# A Nanobody on Cytochrome c: Reasoning Through Substitutions

The target is cytochrome c from a member of the Flavobacteriaceae, a small heme protein of the kind that carries electrons. The binder is a nanobody, a single antibody domain that reaches its target with three loops, CDR1, CDR2 and CDR3. Residues are numbered sequentially along each chain as shown.

Target sequence: MSCNSGKKKDQSNVNSEKITISDSPVQKKVSESFKRGEEVFSNFCVTCHLPSGKGIPGNFPPLAGSDWLTDKRTESLRAIKYGLSGPIVVNGENYNNVMAAQGLSDQEVADVMNYISNSWGNTSKKEVTVEDVKALSK

Starting binder sequence: QVQLVESGGGLVQAGGSLRLSCAASGIIFSIYFMAWYRQDPGKQRALVARIAPGGMAKYDDSVKGRFTISRDNAKNTVHLQMNSLKPEDTAVYYCNARLPAYGLDYWGQGTQVTVSS

Every structure here is modelled, and every verdict rests on a computed judgement of the interface, not on a laboratory measurement.

In the starting model, the binder sits on a helical stretch of the target from Glu39 to Cys48 and on nearby loops. From CDR1, Ile31 rests on the target's Pro51 and Phe33 on its Thr47. In CDR2, Ala52 touches Asn43, Pro53 touches Val46 and Thr47, and the backbones of Gly54, Gly55 and Met56 hydrogen-bond to Asn43. Gly54 also pairs backbone to backbone with Ser42, while Met56 covers Asn43 and Phe44. In CDR3, Leu99 and Pro100 lie against Thr47, Ala101 pairs with the Thr47 backbone and touches Cys48, and Tyr102 reaches Gln11, Val14, Leu50 and Ile56.

Each trial alters the parent sequence, meaning the best design so far. A variant predicted to be better becomes the new parent; otherwise the parent stays.

## Valine in place of Ala101

Problem: Is valine in place of Ala101, in CDR3, harmful or helpful to the complex with the target?

Solution: Harmful, by prediction. Ala101 pairs with the Thr47 backbone and its methyl group touches Cys48. With valine, the model settles on no reliable placement, so no new contacts can be read. Valine is bulkier, and a likely reason is that this close-packed spot lacks room for it.

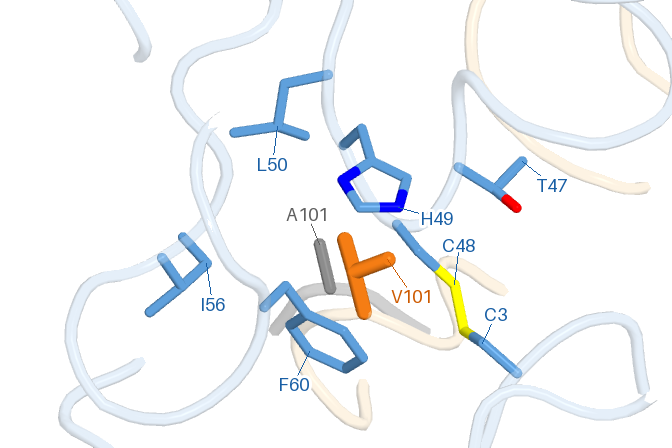
Close-up of valine (orange) in place of the binder's Ala101 (gray), laid onto the earlier pose, with target residues including Thr47, Cys48 and Leu50 in blue. The close-ups each come from a single predicted structure, whose polar contacts are dashed; the text follows the consensus of the predictions, so the two can differ.

## Serine in place of Ala101

Problem: Classify the variant with serine in place of Ala101 as affinity-enhancing, affinity-reducing or neutral toward the target.

Solution: Affinity-reducing, with a large predicted loss. Serine is close to alanine in size but carries a polar hydroxyl. The side chain it replaces touches Cys48, and a polar group probably suits that contact less well. The serine variant's own pose is too uncertain to confirm this.

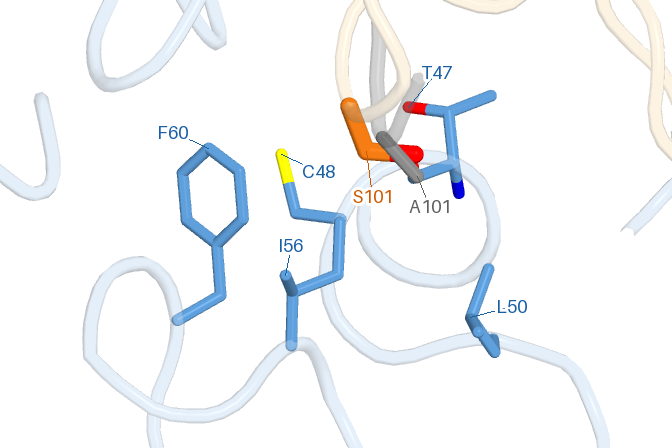
Close-up of serine in place of the binder's Ala101, with target residues Thr47, Cys48, Leu50, Ile56 and Phe60.

## Serine in place of Phe33, phenylalanine in place of Leu99

Problem: Is this pair, one substitution in CDR1 and one in CDR3, likely to be harmful to binding?

Solution: Yes, binding is predicted to worsen. In the parent sequence, Phe33 lies on Thr47, and Leu99 touches Val14 and Thr47. Serine gives up most of the nonpolar surface at position 33, which may contribute. The two changes arrive together and the new pose is unclear, so neither can be singled out.

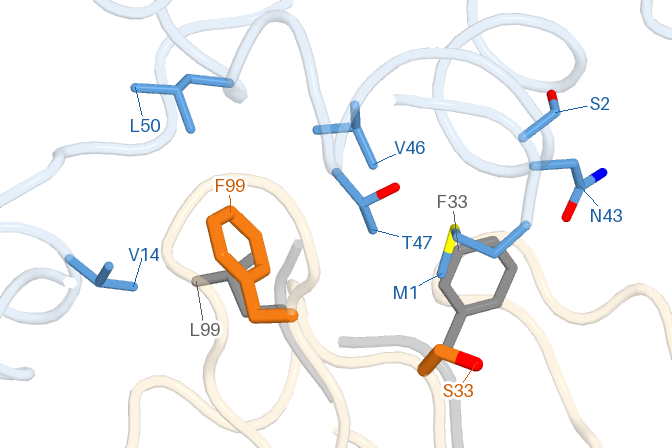
Close-up of phenylalanine in place of Leu99 and serine in place of Phe33 on the binder, with target residues including Met1, Val14 and Thr47.

## Phenylalanine in place of Ile31

Problem: Thinking about phenylalanine in place of Ile31, in CDR1. Worth it?

Solution: Probably not; binding is predicted to fall. Ile31 rests on the target's Pro51. Phenylalanine is also nonpolar, so greasiness alone does not seem to be enough here. Its larger, flat ring may fit poorly beside Pro51, though the model gives no dependable view of it.

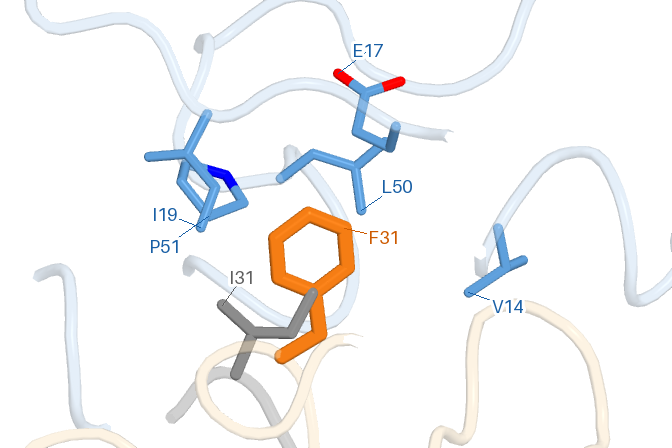
Close-up of phenylalanine in place of the binder's Ile31, with target residues Val14, Glu17, Ile19, Leu50 and Pro51.

## Valine in place of Pro100, phenylalanine in place of Tyr102

Problem: I'm worried that this pair of CDR3 substitutions might wreck binding. Should I be?

Solution: No, the pair is predicted to enhance it. Pro100 touches Met1, Cys3 and Thr47; Val100 keeps Thr47, adds Cys48 and gains a backbone hydrogen bond to Thr47. Tyr102 touches Gln11, Val14, Leu50 and Ile56; Phe102 keeps only the last two, both nonpolar. Pro53 also loses Thr47. The new hydrogen bond is a plausible source of the gain, but the pair cannot be split here. Val100 and Phe102 both carry forward.

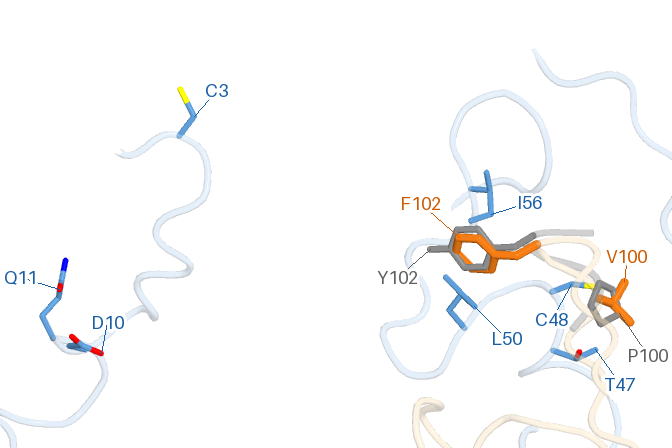
Close-up of phenylalanine in place of Tyr102 and valine in place of Pro100 on the binder, with target residues including Gln11, Thr47, Cys48, Leu50 and Ile56.

## Threonine in place of Phe33 and of Ala101

Problem: I'd be very thankful if you could tell me whether the variant with threonine at both positions loses or gains affinity relative to the parent sequence.

Solution: It loses affinity, and by a wide margin, according to the prediction. Phe33 lies on Thr47, while Ala101 pairs with that residue's backbone and touches Cys48. Threonine brings polarity to both places and extra bulk to position 101, which may be why the pose becomes uncertain. The shares of blame stay unknown.

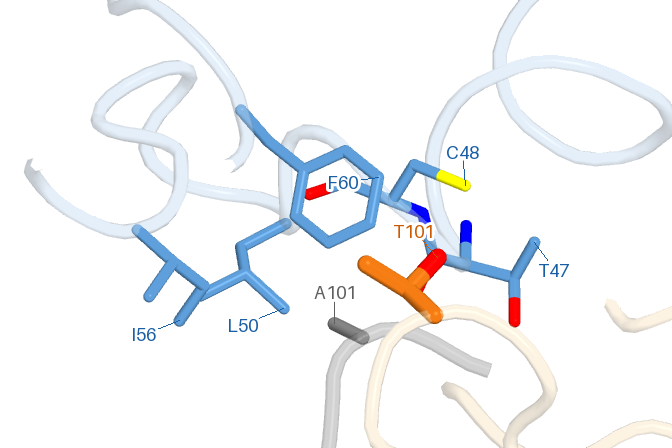
Close-up of threonine in place of the binder's Ala101, laid onto the earlier pose, with target residues Thr47, Cys48, Leu50, Ile56 and Phe60.

## Isoleucine in place of Phe33, arginine in place of Gly103

Problem: Is this pair, one substitution in CDR1 and one in CDR3, harmful or helpful to the complex with the target?

Solution: Helpful, by prediction. Phe33 touches Thr47; Ile33 keeps that contact and adds Met1. Isoleucine stays nonpolar while being more compact, which may suit the spot. Neither Gly103 nor Arg103 shows a steady contact with the target, so the arginine's part is unexplained. Both substitutions join the parent sequence.

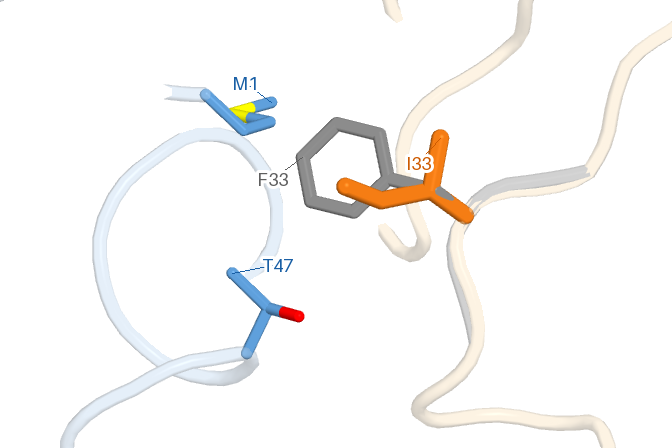
Close-up of isoleucine in place of the binder's Phe33, with the old binder laid onto the new pose and target residues Met1 and Thr47.

## Alanine in place of Gly54

Problem: Classify the variant with alanine in place of Gly54, in CDR2, as affinity-enhancing, affinity-reducing or neutral toward the target.

Solution: Affinity-enhancing, by prediction. Gly54 bonds through its backbone to Ser42 and Asn43. Ala54 keeps the Asn43 bond, gives up the Ser42 one and touches Glu39. The binder shifts, with Pro53 moving from Val46 to Ser42. The added methyl contact may help, though the contacts do not clearly show why it outweighs a lost hydrogen bond. Ala54 carries forward.

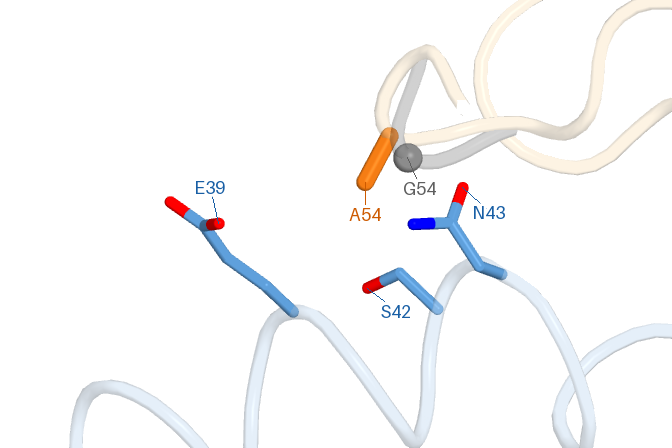
Close-up of alanine in place of the binder's Gly54, with target residues Glu39, Ser42 and Asn43.

## Serine in place of Gly55, methionine in place of Lys58

Problem: Is this pair of CDR2 substitutions likely to be harmful to binding?

Solution: Yes, severely so, by prediction. Gly55 bonds through its backbone to Asn43, whereas Lys58 has no steady target contact. Any side chain at position 55 takes up space that glycine leaves free, which may disturb that bond. The pose is unreliable, and methionine's effect is not separated.

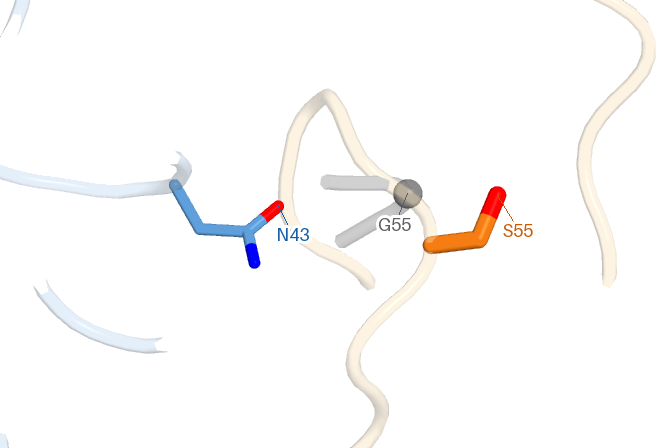
Close-up of serine in place of the binder's Gly55, with target residue Asn43.

## Glycine in place of Ala54, proline in place of Val100

Problem: Thinking about this pair, which puts the starting residues back at both positions. Worth it?

Solution: Probably not; binding is predicted to fall. Gly54 recovers its backbone pairing with Ser42, and Pro53 returns to Val46 and Thr47 but leaves Ser42. Pro100 keeps only a side-chain contact with Thr47, where Val100 also touches Cys3 and Cys48 and makes two backbone hydrogen bonds to Thr47. Losing those bonds is a likely cost, since proline's ring limits backbone bonding, but this pair alone does not prove it.

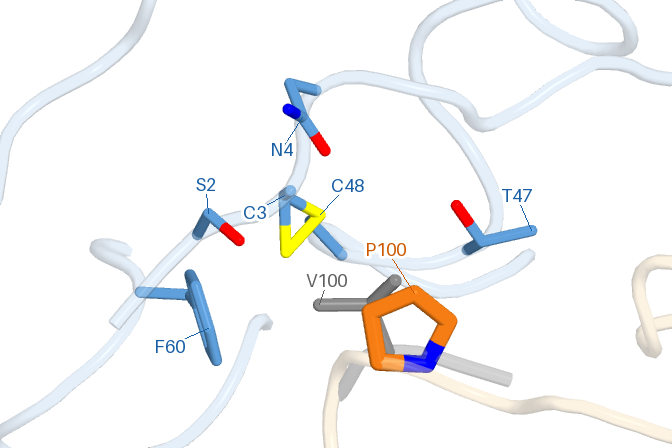
Close-up of proline in place of the binder's Val100, with target residues including Cys3, Asn4, Thr47 and Cys48.

## Leucine in place of Ile33, glycine in place of Ala101

Problem: I'm worried that this pair, in CDR1 and CDR3, might wreck binding. Should I be?

Solution: Yes, binding is predicted to worsen greatly. Ile33 touches Thr47, and Ala101 now reaches Cys48, Leu50 and Ile56 besides pairing with the Thr47 backbone. Glycine has no side chain to fill that nonpolar spot, a probable part of the loss. Leucine's share is unknown, and the pose is not dependable.

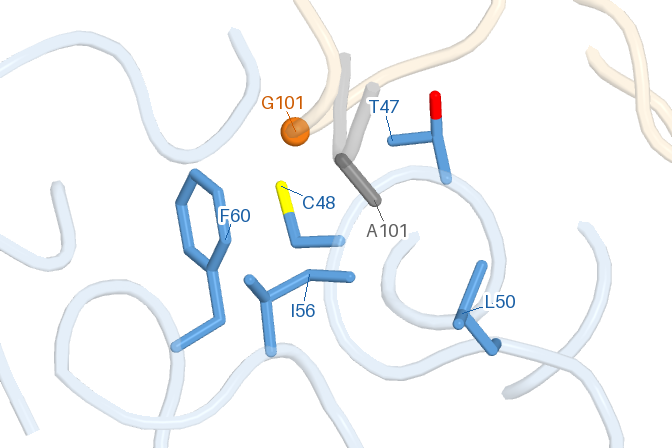
Close-up of glycine in place of the binder's Ala101, laid onto the earlier pose, with target residues Thr47, Cys48, Leu50, Ile56 and Phe60.

## Valine in place of Ala54, glutamate in place of Gly55

Problem: I'd be very thankful if you could tell me whether this CDR2 double variant loses or gains affinity relative to the parent sequence.

Solution: It loses affinity heavily, by prediction. Ala54 touches Glu39 and bonds to Asn43; Val54 instead meets Glu38, Phe41 and Pro51. Glu55 has no steady contact, so Gly55's bond to Asn43 is gone. The binder takes up a different pose, perhaps because two larger side chains do not fit the original one. The two effects cannot be separated.

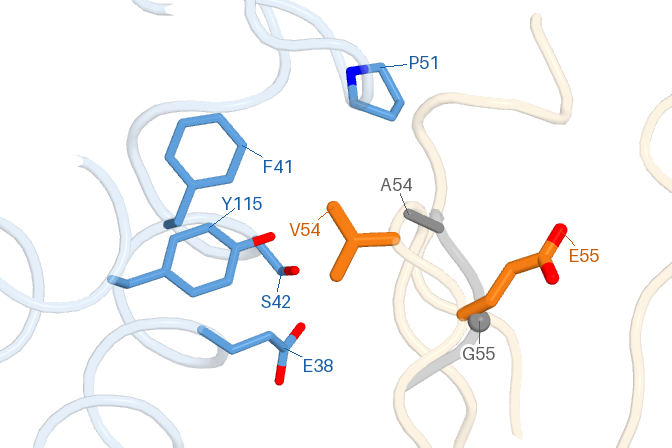
Close-up of valine in place of Ala54 and glutamate in place of Gly55, with the old binder laid onto the new pose and target residues including Glu38, Phe41 and Pro51.

## Proline in place of Val100

Problem: Is proline in place of Val100, with Ala54 left alone, harmful or helpful to the complex with the target?

Solution: Harmful, and strongly so, by prediction. Pro100 keeps Thr47 but loses Cys3, Cys48 and both backbone hydrogen bonds. The pose shifts: Ile33 gains Asn4 and Pro53 gains Val46 and Thr47, while Ala101 loses Ile56. The new contacts do not appear to compensate. As a single substitution, this ties the loss to position 100, and the missing hydrogen bonds are the likeliest reason.

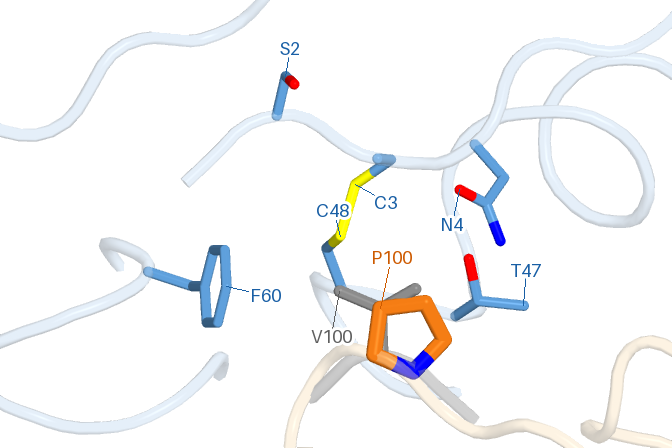
Close-up of proline in place of the binder's Val100 as a single substitution, with target residues including Cys3, Asn4, Thr47 and Cys48.

## Glutamate in place of Pro53, methionine in place of Ala54

Problem: Classify this CDR2 double variant as affinity-enhancing, affinity-reducing or neutral toward the target.

Solution: Affinity-reducing, with a large predicted loss. Pro53 touches Ser42, and Ala54 touches Glu39 while bonding to Asn43. Glutamate adds negative charge close to the target's own Glu39, so repulsion may play a part. Methionine is also much larger than alanine. No trustworthy pose shows which matters more.

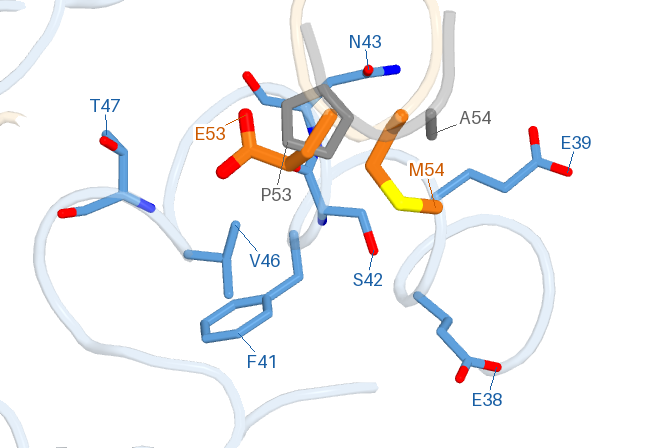
Close-up of methionine in place of Ala54 and glutamate in place of Pro53, laid onto the earlier pose, with target residues including Glu39, Ser42 and Asn43.

## Threonine in place of Pro53

Problem: Is threonine in place of Pro53, in CDR2, likely to be harmful to binding?

Solution: Yes, very harmful, by prediction. Pro53 has just one side-chain contact, with Ser42, so the contacts do not explain so large a loss. Proline is rigid, and it may help hold the loop in shape for its neighbors' bonds to Asn43. The variant's pose is too uncertain to test that idea.

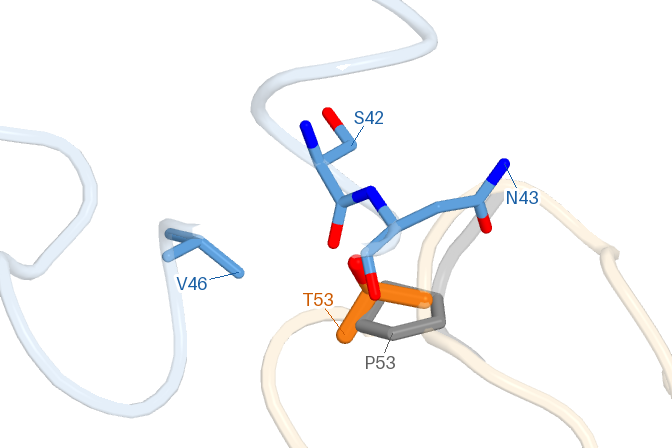
Close-up of threonine in place of the binder's Pro53, laid onto the earlier pose, with target residues Ser42, Asn43 and Val46.

## Glycine in place of Pro53, phenylalanine in place of Met56

Problem: Thinking about this pair of CDR2 substitutions for the binder. Worth it?

Solution: Probably not; a steep fall in binding is predicted. Pro53 touches Ser42, while Met56 covers Asn43 and Phe44 and bonds through its backbone to Asn43. Glycine is far more flexible than proline, which may loosen the loop. Phenylalanine's effect is not isolated, and its placement is unclear.

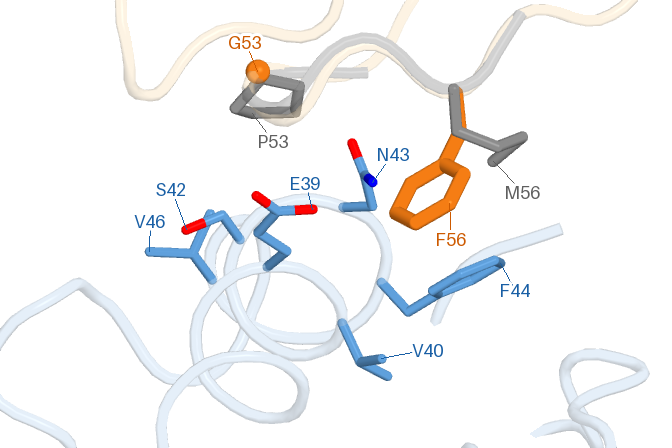
Close-up of phenylalanine in place of Met56 and glycine in place of Pro53, laid onto the earlier pose, with target residues including Ser42, Asn43 and Phe44.

## The final design

The best design is the parent sequence that emerges from the Gly54 trial. It carries Ile33, Ala54, Val100, Phe102 and Arg103, and is predicted to bind far better than the starting design, with a confidently modelled interface.

Final binder sequence: QVQLVESGGGLVQAGGSLRLSCAASGIIFSIYIMAWYRQDPGKQRALVARIAPAGMAKYDDSVKGRFTISRDNAKNTVHLQMNSLKPEDTAVYYCNARLVAFRLDYWGQGTQVTVSS

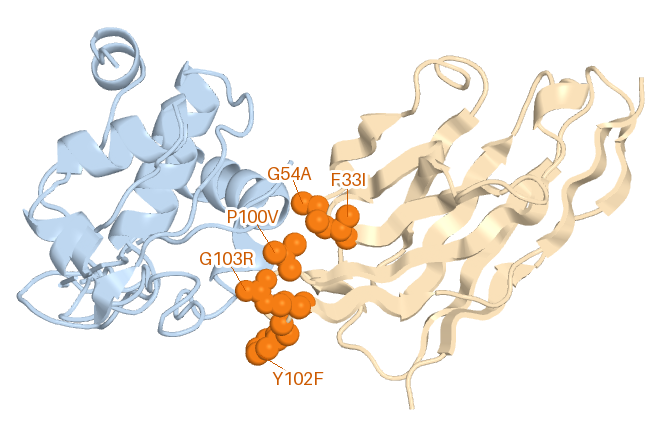
The whole final complex, with the target in pale blue, the binder in pale orange, and the side chains that differ from the start as orange spheres.

## What this target wants from a binder

The predictions favor a CDR3 that lies along Thr47 and Cys48. Position 101 wants alanine: valine and serine each fail alone, and threonine and glycine fail in pairs. Position 100 favors valine, which can bond through its backbone to Thr47, over proline. Phenylalanine at 102 keeps to nonpolar Leu50 and Ile56, though its benefit is seen only alongside Val100.

In CDR2, the backbone bonds to Asn43 are the common thread. The predictions favor proline at 53, where threonine alone is costly, and a small alanine at 54. Glycine at 55 looks best kept, as both replacements fail, though each comes with a second change. Met56 is also safer kept, on weaker evidence.

In CDR1, isoleucine suits position 31 better than phenylalanine. Position 33 seems to want a compact nonpolar side chain, with isoleucine in the best design, but every test there is paired. Arg103 comes along without a visible role.

Above all, the predictions advise against adding bulk or polarity where small residues sit close to the target, and against disturbing the loop backbones that bond to Asn43 and Thr47.